A phenylalanine on a helix, set between two lysines, marked the site studied here on a small nuclear ribonucleoprotein Prp3 C-terminal domain-containing protein from Protostomia. The binder was a nanobody of 113 residues, numbered sequentially along the chain, as was the target. All structures and changes in binding were computed and would have to be verified by experiment.

Target sequence: MGVHVAVYRVKDLFECASAKFKVEANASQLHMTGTVALHRGCCVVVVEGGPKQHAKYKRLMLHRIKWEEDMVKDADGSDVPNSCSLVWEGTVQQRAFGDMKFKVFAIEKQARAHFQSHRVEQYWDLAYSGAVLSQAD

Starting nanobody: DVQLVESGGGLVQPGGSLRLSCAASESIIRRHSLAWYRQGPGEQRELVAVISRLGSADYADSVKGRFTISRDNAKNMVYLLMSNLRPEDTAVYYCNRSPYAPWGQGTQVTVSS

In silico complex, binder last:
Amino acid sequence: MGVHVAVYRVKDLFECASAKFKVEANASQLHMTGTVALHRGCCVVVVEGGPKQHAKYKRLMLHRIKWEEDMVKDADGSDVPNSCSLVWEGTVQQRAFGDMKFKVFAIEKQARAHFQSHRVEQYWDLAYSGAVLSQAD
Amino acid sequence: DVQLVESGGGLVQPGGSLRLSCAASESIIRRHSLAWYRQGPGEQRELVAVISRLGSADYADSVKGRFTISRDNAKNMVYLLMSNLRPEDTAVYYCNRSPYAPWGQGTQVTVSS
């Protein structure tokens, strides 16, 4: 059967140690695979696993973590509320990642290349297109 | 630029206790969750405890039940109470708002008979 995947866009995982801990610890506890790409203004969390694990992880990311209670810096240095949104979910044939690892990318093209090397650059593109529109505001 | 200062480390026997202190600026205390990390000899730095702005705490499995993180926002302090210490807890301990922010000098904890 297929592998369930969810892709989340998070505004900041650089300055939020409690949220970062929960993102990592819950993926490990649920035995989910994935990756976290940290880029200023657009962090992407990908998790892969079963449907029950995804329901629990979605509740974590969208409800239990109170992202908006933290003020973070946007790309121009202004204080804004943190945020998290689900940008895609679906079923795929094979996992793209192993155990969740956090990787920092100073340059957008390097973040995209990370996803491209796993043949899932569309995950980055979906998340980043929303982040660019938010910055234009 | 380092805006967090760790203190309270020392030499302690196995089974003993220590309380580490982290002095932070008001802006850091008011805006961030804070965490204690440690780095043992030849090891990578690891998170041991984290406390949210509102006081919710989480712990690495290796220290759960033995360590307690707390914060006193009025005094701009975060603490790590370490109990039932073991030789494997020997490390330099760091306080930080994230692993991507600048690190302080840390405070050495040595657990040895």
């Amino acid at each position: 059967m297929g592998v369930h995947v969810a892709v989340y866009r998070v505004k900041d995982l650089f300055e939020c140690a409690s949220a970062k801990f929960k993102v990592e610890a819950n993926a490990s506890q649920l035995h989910m695979t994935g990756t976290v790409a940290l880029h200023r203004g657009c962090c992407v969390v990908v998790v892969e696993g079963g449907p029950k694990q995804h329901a629990k992880y979605k509740r974590l990311m969208l409800h239990r973590i109170k992202w908006e209670e933290d003020m973070v810096k946007d790309a121009d240095g202004s204080d804004v509320p943190n945020s998290c949104s689900l940008v895609w979910e679906g079923t795929v044939q094979q996992r793209a990642f192993g155990d969740m690892k956090f990787k920092v990318f100073a340059i957008e093209k390097q973040a995209r290349a990370h996803f491209q090397s796993h043949r899932v650059e569309q995950y980055w593109d979906l998340a980043y297109s929303g982040a660019v529109l938010s910055q234009a505001d | 630029d380092v805006q967090l200062v760790e203190s309270g480390g020392g030499l302690v026997q196995p089974g003993g206790s220590l309380r580490l202190s982290c002095a932070a600026s008001e802006s850091i205390i008011r805006r961030h969750s804070l965490a204690w990390y440690r780095q043992g000899p030849g090891e990578q730095r690891e998170l041991v405890a984290v406390i949210s702005r509102l006081g919710s705490a989480d712990y690495a499995d290796s220290v759960k039940g033995r360590f307690t993180i707390s914060r006193d926002n009025a005094k701009n302090m975060v603490y790590l109470l370490m109990s039932n210490l073991r030789p494997e807890d020997t490390a330099v301990y760091y306080c930080n708002r994230s692993p991507y922010a600048p690190w302080g000098q840390g405070t050495q904890v040595t657990v040895s008979s």

In the starting model, the nanobody's Leu47, Val50 and Asp58 lay against that phenylalanine, target Phe21. CDR1 reached target Glu15, Ala17, Ser18 and Asp79, CDR2 met Glu69, and CDR3 extended over Phe14, Glu15, Lys20, Leu38 and Val104. Each design was made from and compared with the reference, the best sequence up to that point.

The CDR3 mutation p.Arg97Trp gave a lower predicted affinity. Arginine had rested against target Glu15 and formed a salt bridge with it. Tryptophan still lay against Glu15, hydrogen-bonded to it and kept the backbone bond to target Ala17, but a neutral indole probably could not replace the charge pairing.

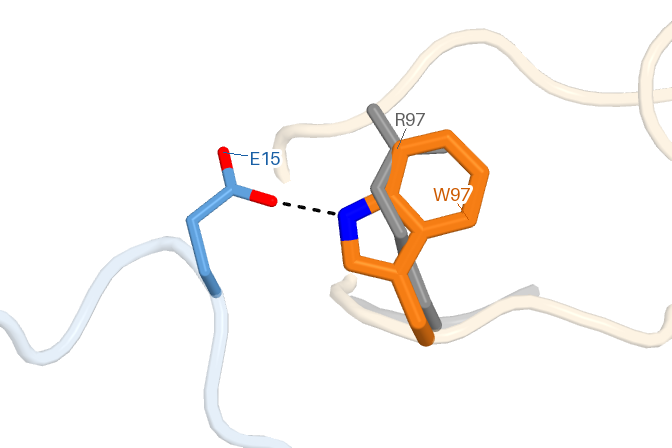
Close-up of p.Arg97Trp beside target Glu15, with the old side chain in gray, the new one in orange and target residues in blue. Throughout, dashed lines are the polar contacts of just the one model drawn; the text goes by what most predictions agree on, which may be fewer bonds.

With p.Tyr100Glu, also in CDR3, predicted affinity was much lower. The tyrosine had nestled among target Phe14, Leu38, Val104 and Lys20, and without it the complex could not be modelled reliably. A carboxylate was presumably a poor match for this largely nonpolar patch, despite the nearby lysine.

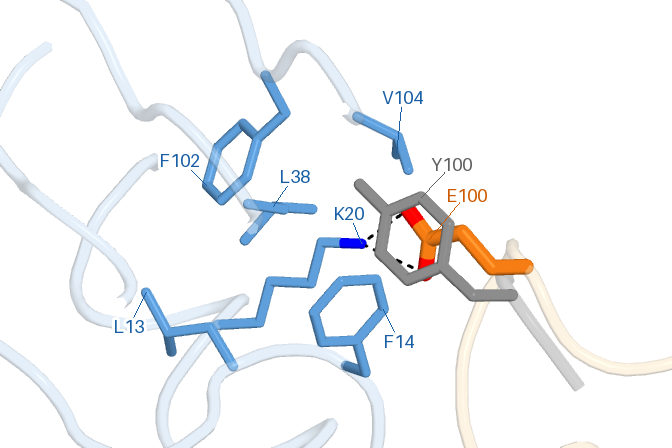
The p.Tyr100Glu mutation with target Phe14, Lys20, Leu38 and Val104.

For p.Tyr100Ile, predicted affinity was far lower, again with no dependable binding geometry. Because isoleucine is nonpolar, hydrophobicity alone seemed insufficient. The patch probably called for the reach and flat face of an aromatic ring.

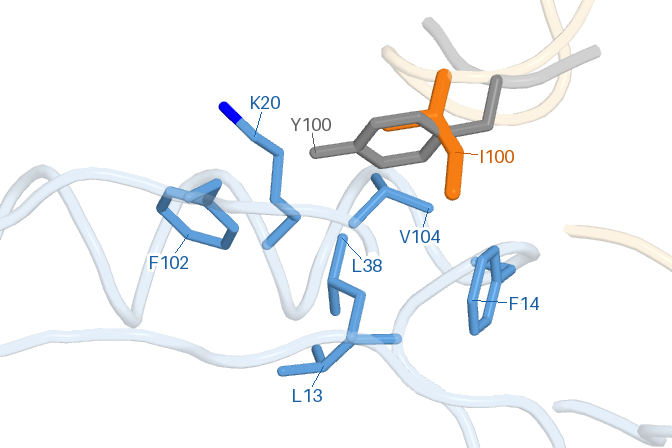
The p.Tyr100Ile mutation among target Phe14, Lys20, Leu38 and Val104.

In CDR1, p.Ser33Gly lowered predicted affinity. Serine had sat against target Ser18 and hydrogen-bonded to the backbone of Ala17 and Ser18, whereas glycine made no persistent contact. The small hydroxyl appeared to help anchor the nanobody to this helical segment.

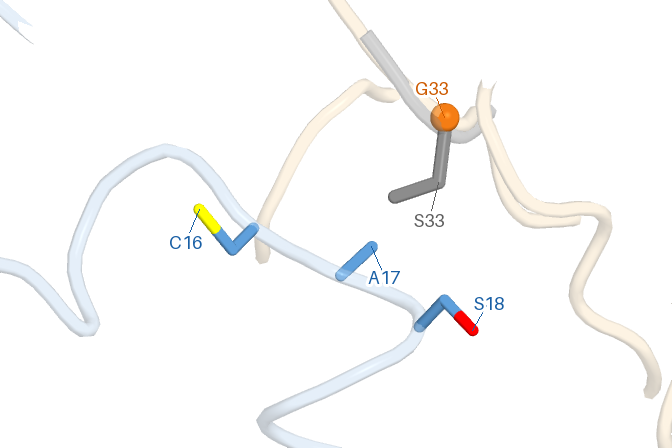
Position 33 in p.Ser33Gly, facing target Cys16, Ala17 and Ser18.

Predicted affinity was much lower for p.Ser33Asn. No trustworthy arrangement of the two proteins emerged. Although asparagine can form hydrogen bonds, its larger amide may not have fitted where serine approached the target backbone so closely.

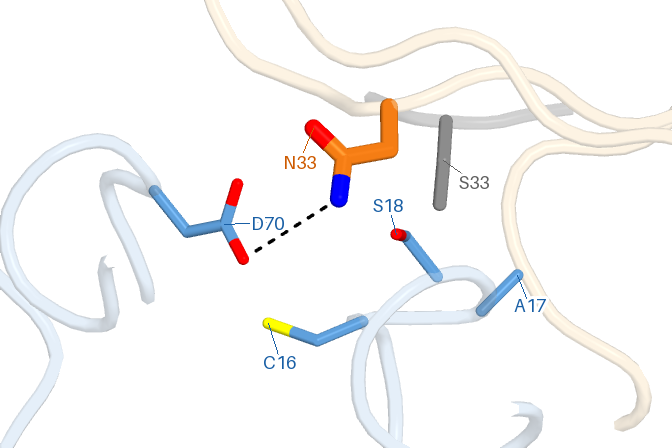
The p.Ser33Asn mutation near target Cys16, Ala17, Ser18 and Asp70.

The design carrying p.Pro99Trp in CDR3 had a lower predicted affinity. Proline had leaned on target Lys20, and tryptophan kept that contact while also reaching Phe102 and Val104. However, the neighbouring nanobody residue Tyr100 lost touch with target Lys20 and Leu38, suggesting that the bulky indole gained its contacts at the tyrosine's expense.

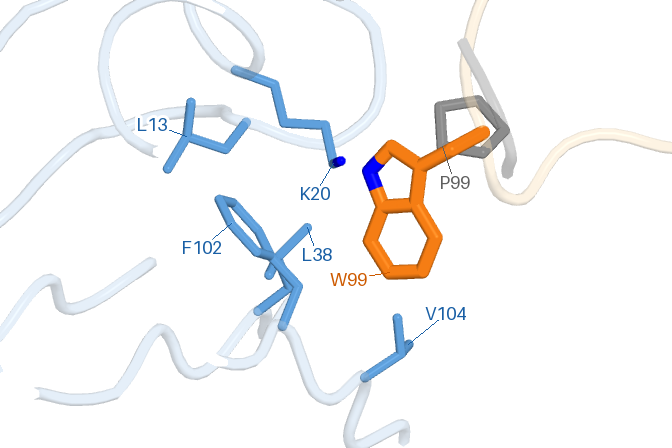
The p.Pro99Trp mutation with target Lys20, Leu38, Phe102 and Val104.

After p.Arg97Thr, predicted affinity was markedly lower. Only the backbone hydrogen bond to target Ala17 survived, and both the salt bridge and the side-chain packing with Glu15 disappeared. Threonine was probably too short to reach the glutamate, which even tryptophan had managed.

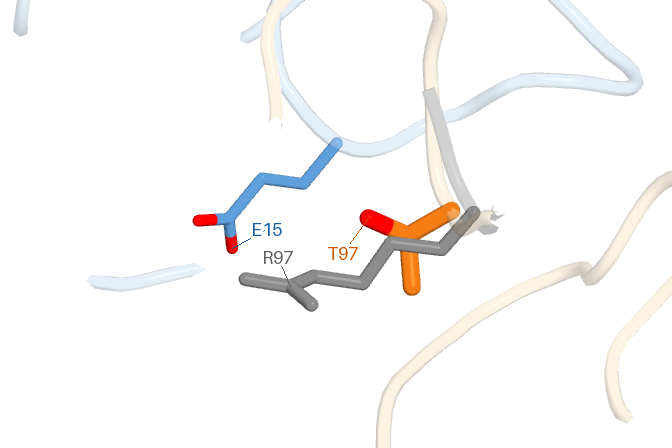
The p.Arg97Thr mutation next to target Glu15.

The combination p.Ser33Thr + p.Arg53Tyr + p.Leu54Arg + p.Asp58Val had a far lower predicted affinity. In the reference, Ser33 had bonded to the backbone of target Ala17 and Ser18, Arg53 and Leu54 had engaged Glu69, and Asp58 had adjoined Phe21. The altered complex could not be placed with confidence, and no single mutation could be held responsible.

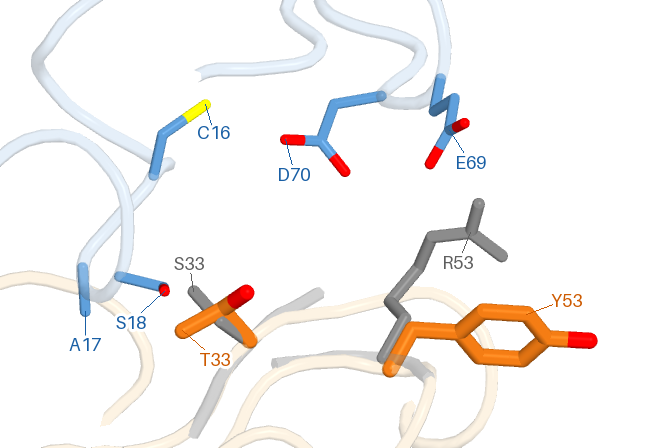
The p.Ser33Thr and p.Arg53Tyr mutations, overlaid on the reference pose, with target Ala17, Ser18, Glu69 and Asp70.

For p.His32Asn + p.Pro99Tyr + p.Tyr100Leu + p.Ala101Asp, predicted affinity was much lower. The modelled geometry was unreliable. Nanobody His32 had bonded to the backbone of target Glu15 and Pro99 had touched Lys20, while Ala101 had no lasting partner. Removal of the Tyr100 ring was a plausible contributor, given the earlier single mutations, but was not isolated here.

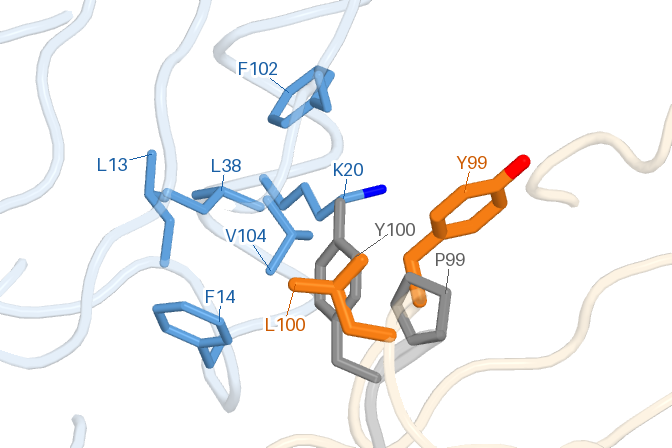
The p.Tyr100Leu and p.Pro99Tyr mutations with target Phe14, Lys20, Leu38 and Val104.

With p.Pro99Ile, predicted affinity was higher, and this design became the reference. Isoleucine only grazed target Lys20, against which proline had rested, so the contacts did not explain the gain. It may have relaxed the CDR3 backbone without the crowding suspected for tryptophan.

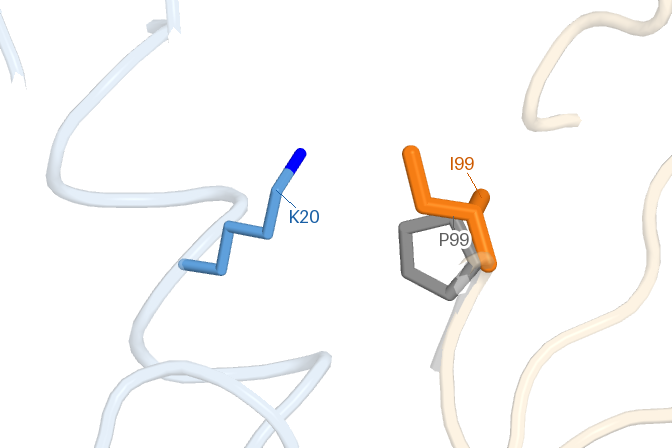
The p.Pro99Ile mutation beside target Lys20.

In CDR2, p.Arg53Tyr left predicted affinity far lower. Arginine had hydrogen-bonded to the backbone of target Glu69, whereas tyrosine merely brushed Glu69 and Asp70. In this loop context, the ring apparently offered little in exchange for that bond and for a positive charge near two acidic residues. Nanobody Arg31 also moved away from the like-charged target Lys73, without evident benefit.

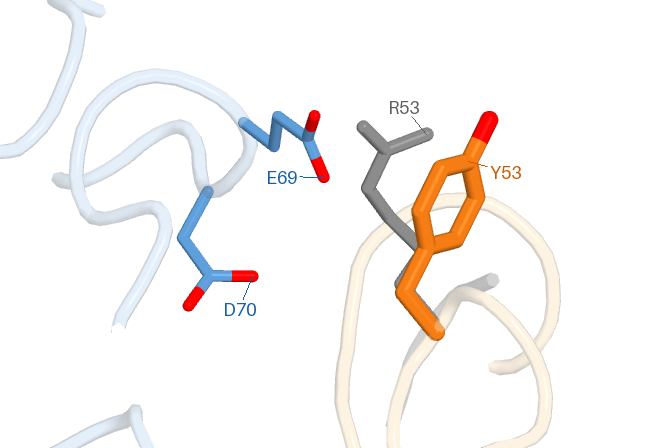
The p.Arg53Tyr mutation facing target Glu69 and Asp70.

A much lower predicted affinity followed p.Ser33Val + p.Leu54Gln + p.Arg97Tyr + p.Tyr100Leu. No credible docking was obtained. The design removed the serine hydroxyl at the target helix, the leucine against Glu69, the arginine paired with Glu15 and the ring among Phe14, Leu38 and Val104. Their separate costs could not be distinguished.

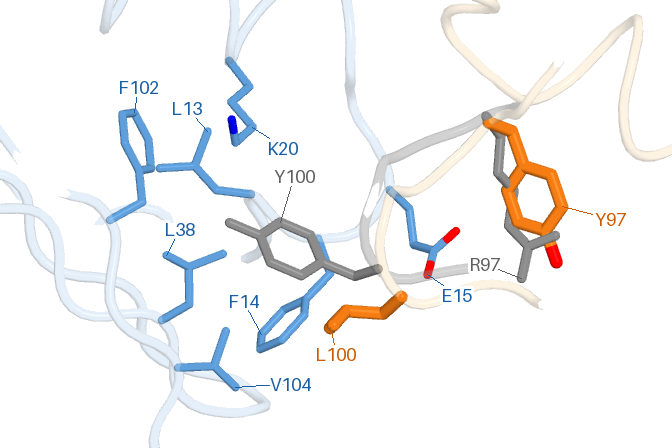
The p.Tyr100Leu and p.Arg97Tyr mutations, overlaid on the reference pose, with target Phe14, Glu15, Leu38 and Val104.

Predicted affinity was higher for p.Arg30Met + p.Arg53Tyr + p.Leu54Gly + p.Ala101Ser, and all four mutations entered the reference. Tyr53 now lay against target Glu69 and made a backbone hydrogen bond with Asp70, while Gly54 retained only a trace of leucine's contact with Glu69. Ser101 added a hydrogen bond to target Glu15, which alanine had not engaged. Position 30 had no stable contact before or after.

CDR1 contacts shifted as well. Nanobody Ile28 settled against target Asp79, and Arg31 left both its salt bridge with Asp79 and its proximity to Lys73 to lie along Met71, bonding backbone to backbone. In CDR3, Tyr100 lost contact with target Lys20. Since p.Arg53Tyr alone had been unfavorable, its effect appeared to depend on context. Glycine next door may have given the ring room, but no single mutation could be credited.

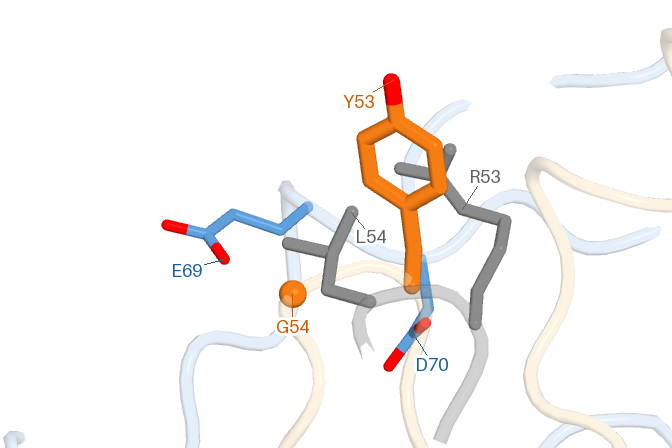
The p.Arg53Tyr and p.Leu54Gly mutations with target Glu69 and Asp70.

The CDR1 mutation p.His32Tyr gave a higher predicted affinity and was carried forward. By this stage, histidine lay against target Met71 and Val72 and hydrogen-bonded to Asp79 and the Met71 backbone. Tyrosine kept the bond to Asp79, bonded to the Val72 backbone instead, and extended the packing to Glu15 and Asp79. The longer phenol probably filled this space more completely while still satisfying its polar groups.

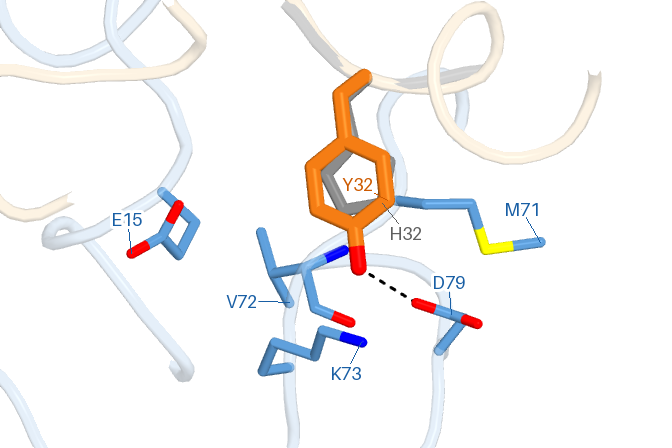
The p.His32Tyr mutation among target Glu15, Met71, Val72, Lys73 and Asp79.

With p.Asp58Tyr in CDR2, predicted affinity was far lower. In the current reference, aspartate adjoined target Phe21 and formed a salt bridge with Lys22. Tyrosine might have stacked with the phenylalanine, yet no well-defined complex was found. Lost charge pairing, added bulk or both may have been responsible.

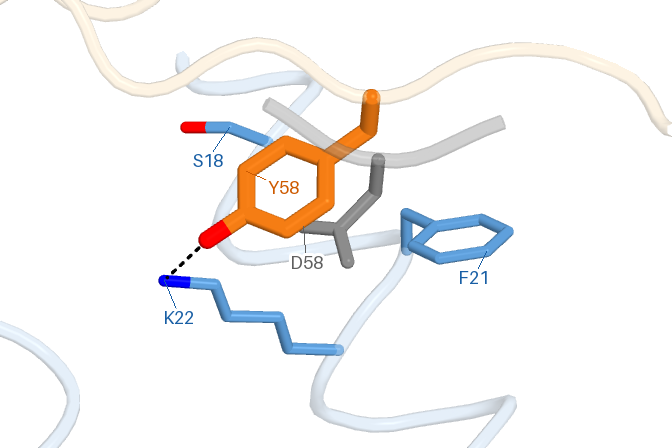
The p.Asp58Tyr mutation near target Ser18, Phe21 and Lys22.

For p.Arg97Asn, predicted affinity was much lower, and the binding mode became uncertain. The reference no longer showed the salt bridge from Arg97 to target Glu15, only a potentially repulsive approach to Lys73, so the contacts did not account for the loss. Arginine may still have supported the loop or complemented the nearby acidic surface in a way that short, neutral asparagine could not.

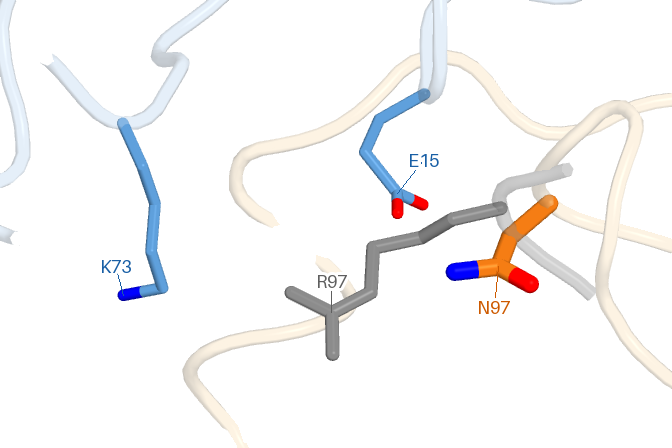
The p.Arg97Asn mutation with target Glu15 and Lys73.

The best design overall carried p.Arg30Met + p.His32Tyr + p.Arg53Tyr + p.Leu54Gly + p.Pro99Ile + p.Ala101Ser. Its predicted affinity was far higher than that of the starting nanobody, and its interface was modelled with confidence.

Final nanobody: DVQLVESGGGLVQPGGSLRLSCAASESIIMRYSLAWYRQGPGEQRELVAVISYGGSADYADSVKGRFTISRDNAKNMVYLLMSNLRPEDTAVYYCNRSIYSPWGQGTQVTVSS

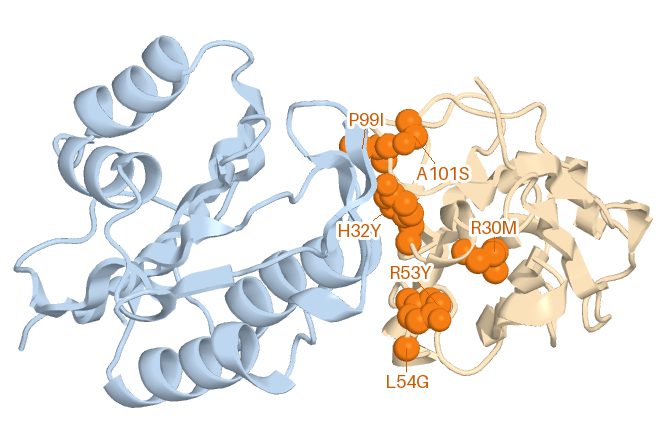
The whole final complex, with the target in pale blue, the nanobody in pale orange and side chains that differ from the start as orange spheres.

Taken together, the predictions favored an aromatic ring at nanobody position 100 against target Phe14, Leu38 and Val104, and a small serine at 33 bonded to the backbone of Ala17 and Ser18. They favored tyrosine at 32 between target Glu15, Met71, Val72 and Asp79, aspartate at 58 beside Phe21 and Lys22, and arginine at 97, although its role remained unclear. Isoleucine was preferred at 99. Tyrosine at 53, against target Glu69 and Asp70, was favored only together with Met30, Gly54 and Ser101. Nanobody Leu47 and Val50 covered target Phe21, Ser56 bonded to Lys22 and Ser98 to the Phe14 backbone, but these positions were never varied. The predictions argued against acidic or aliphatic residues at 100, removing or enlarging the side chain at 33, tryptophan at 99, tyrosine at 58, and neutral replacements at 97, especially short ones.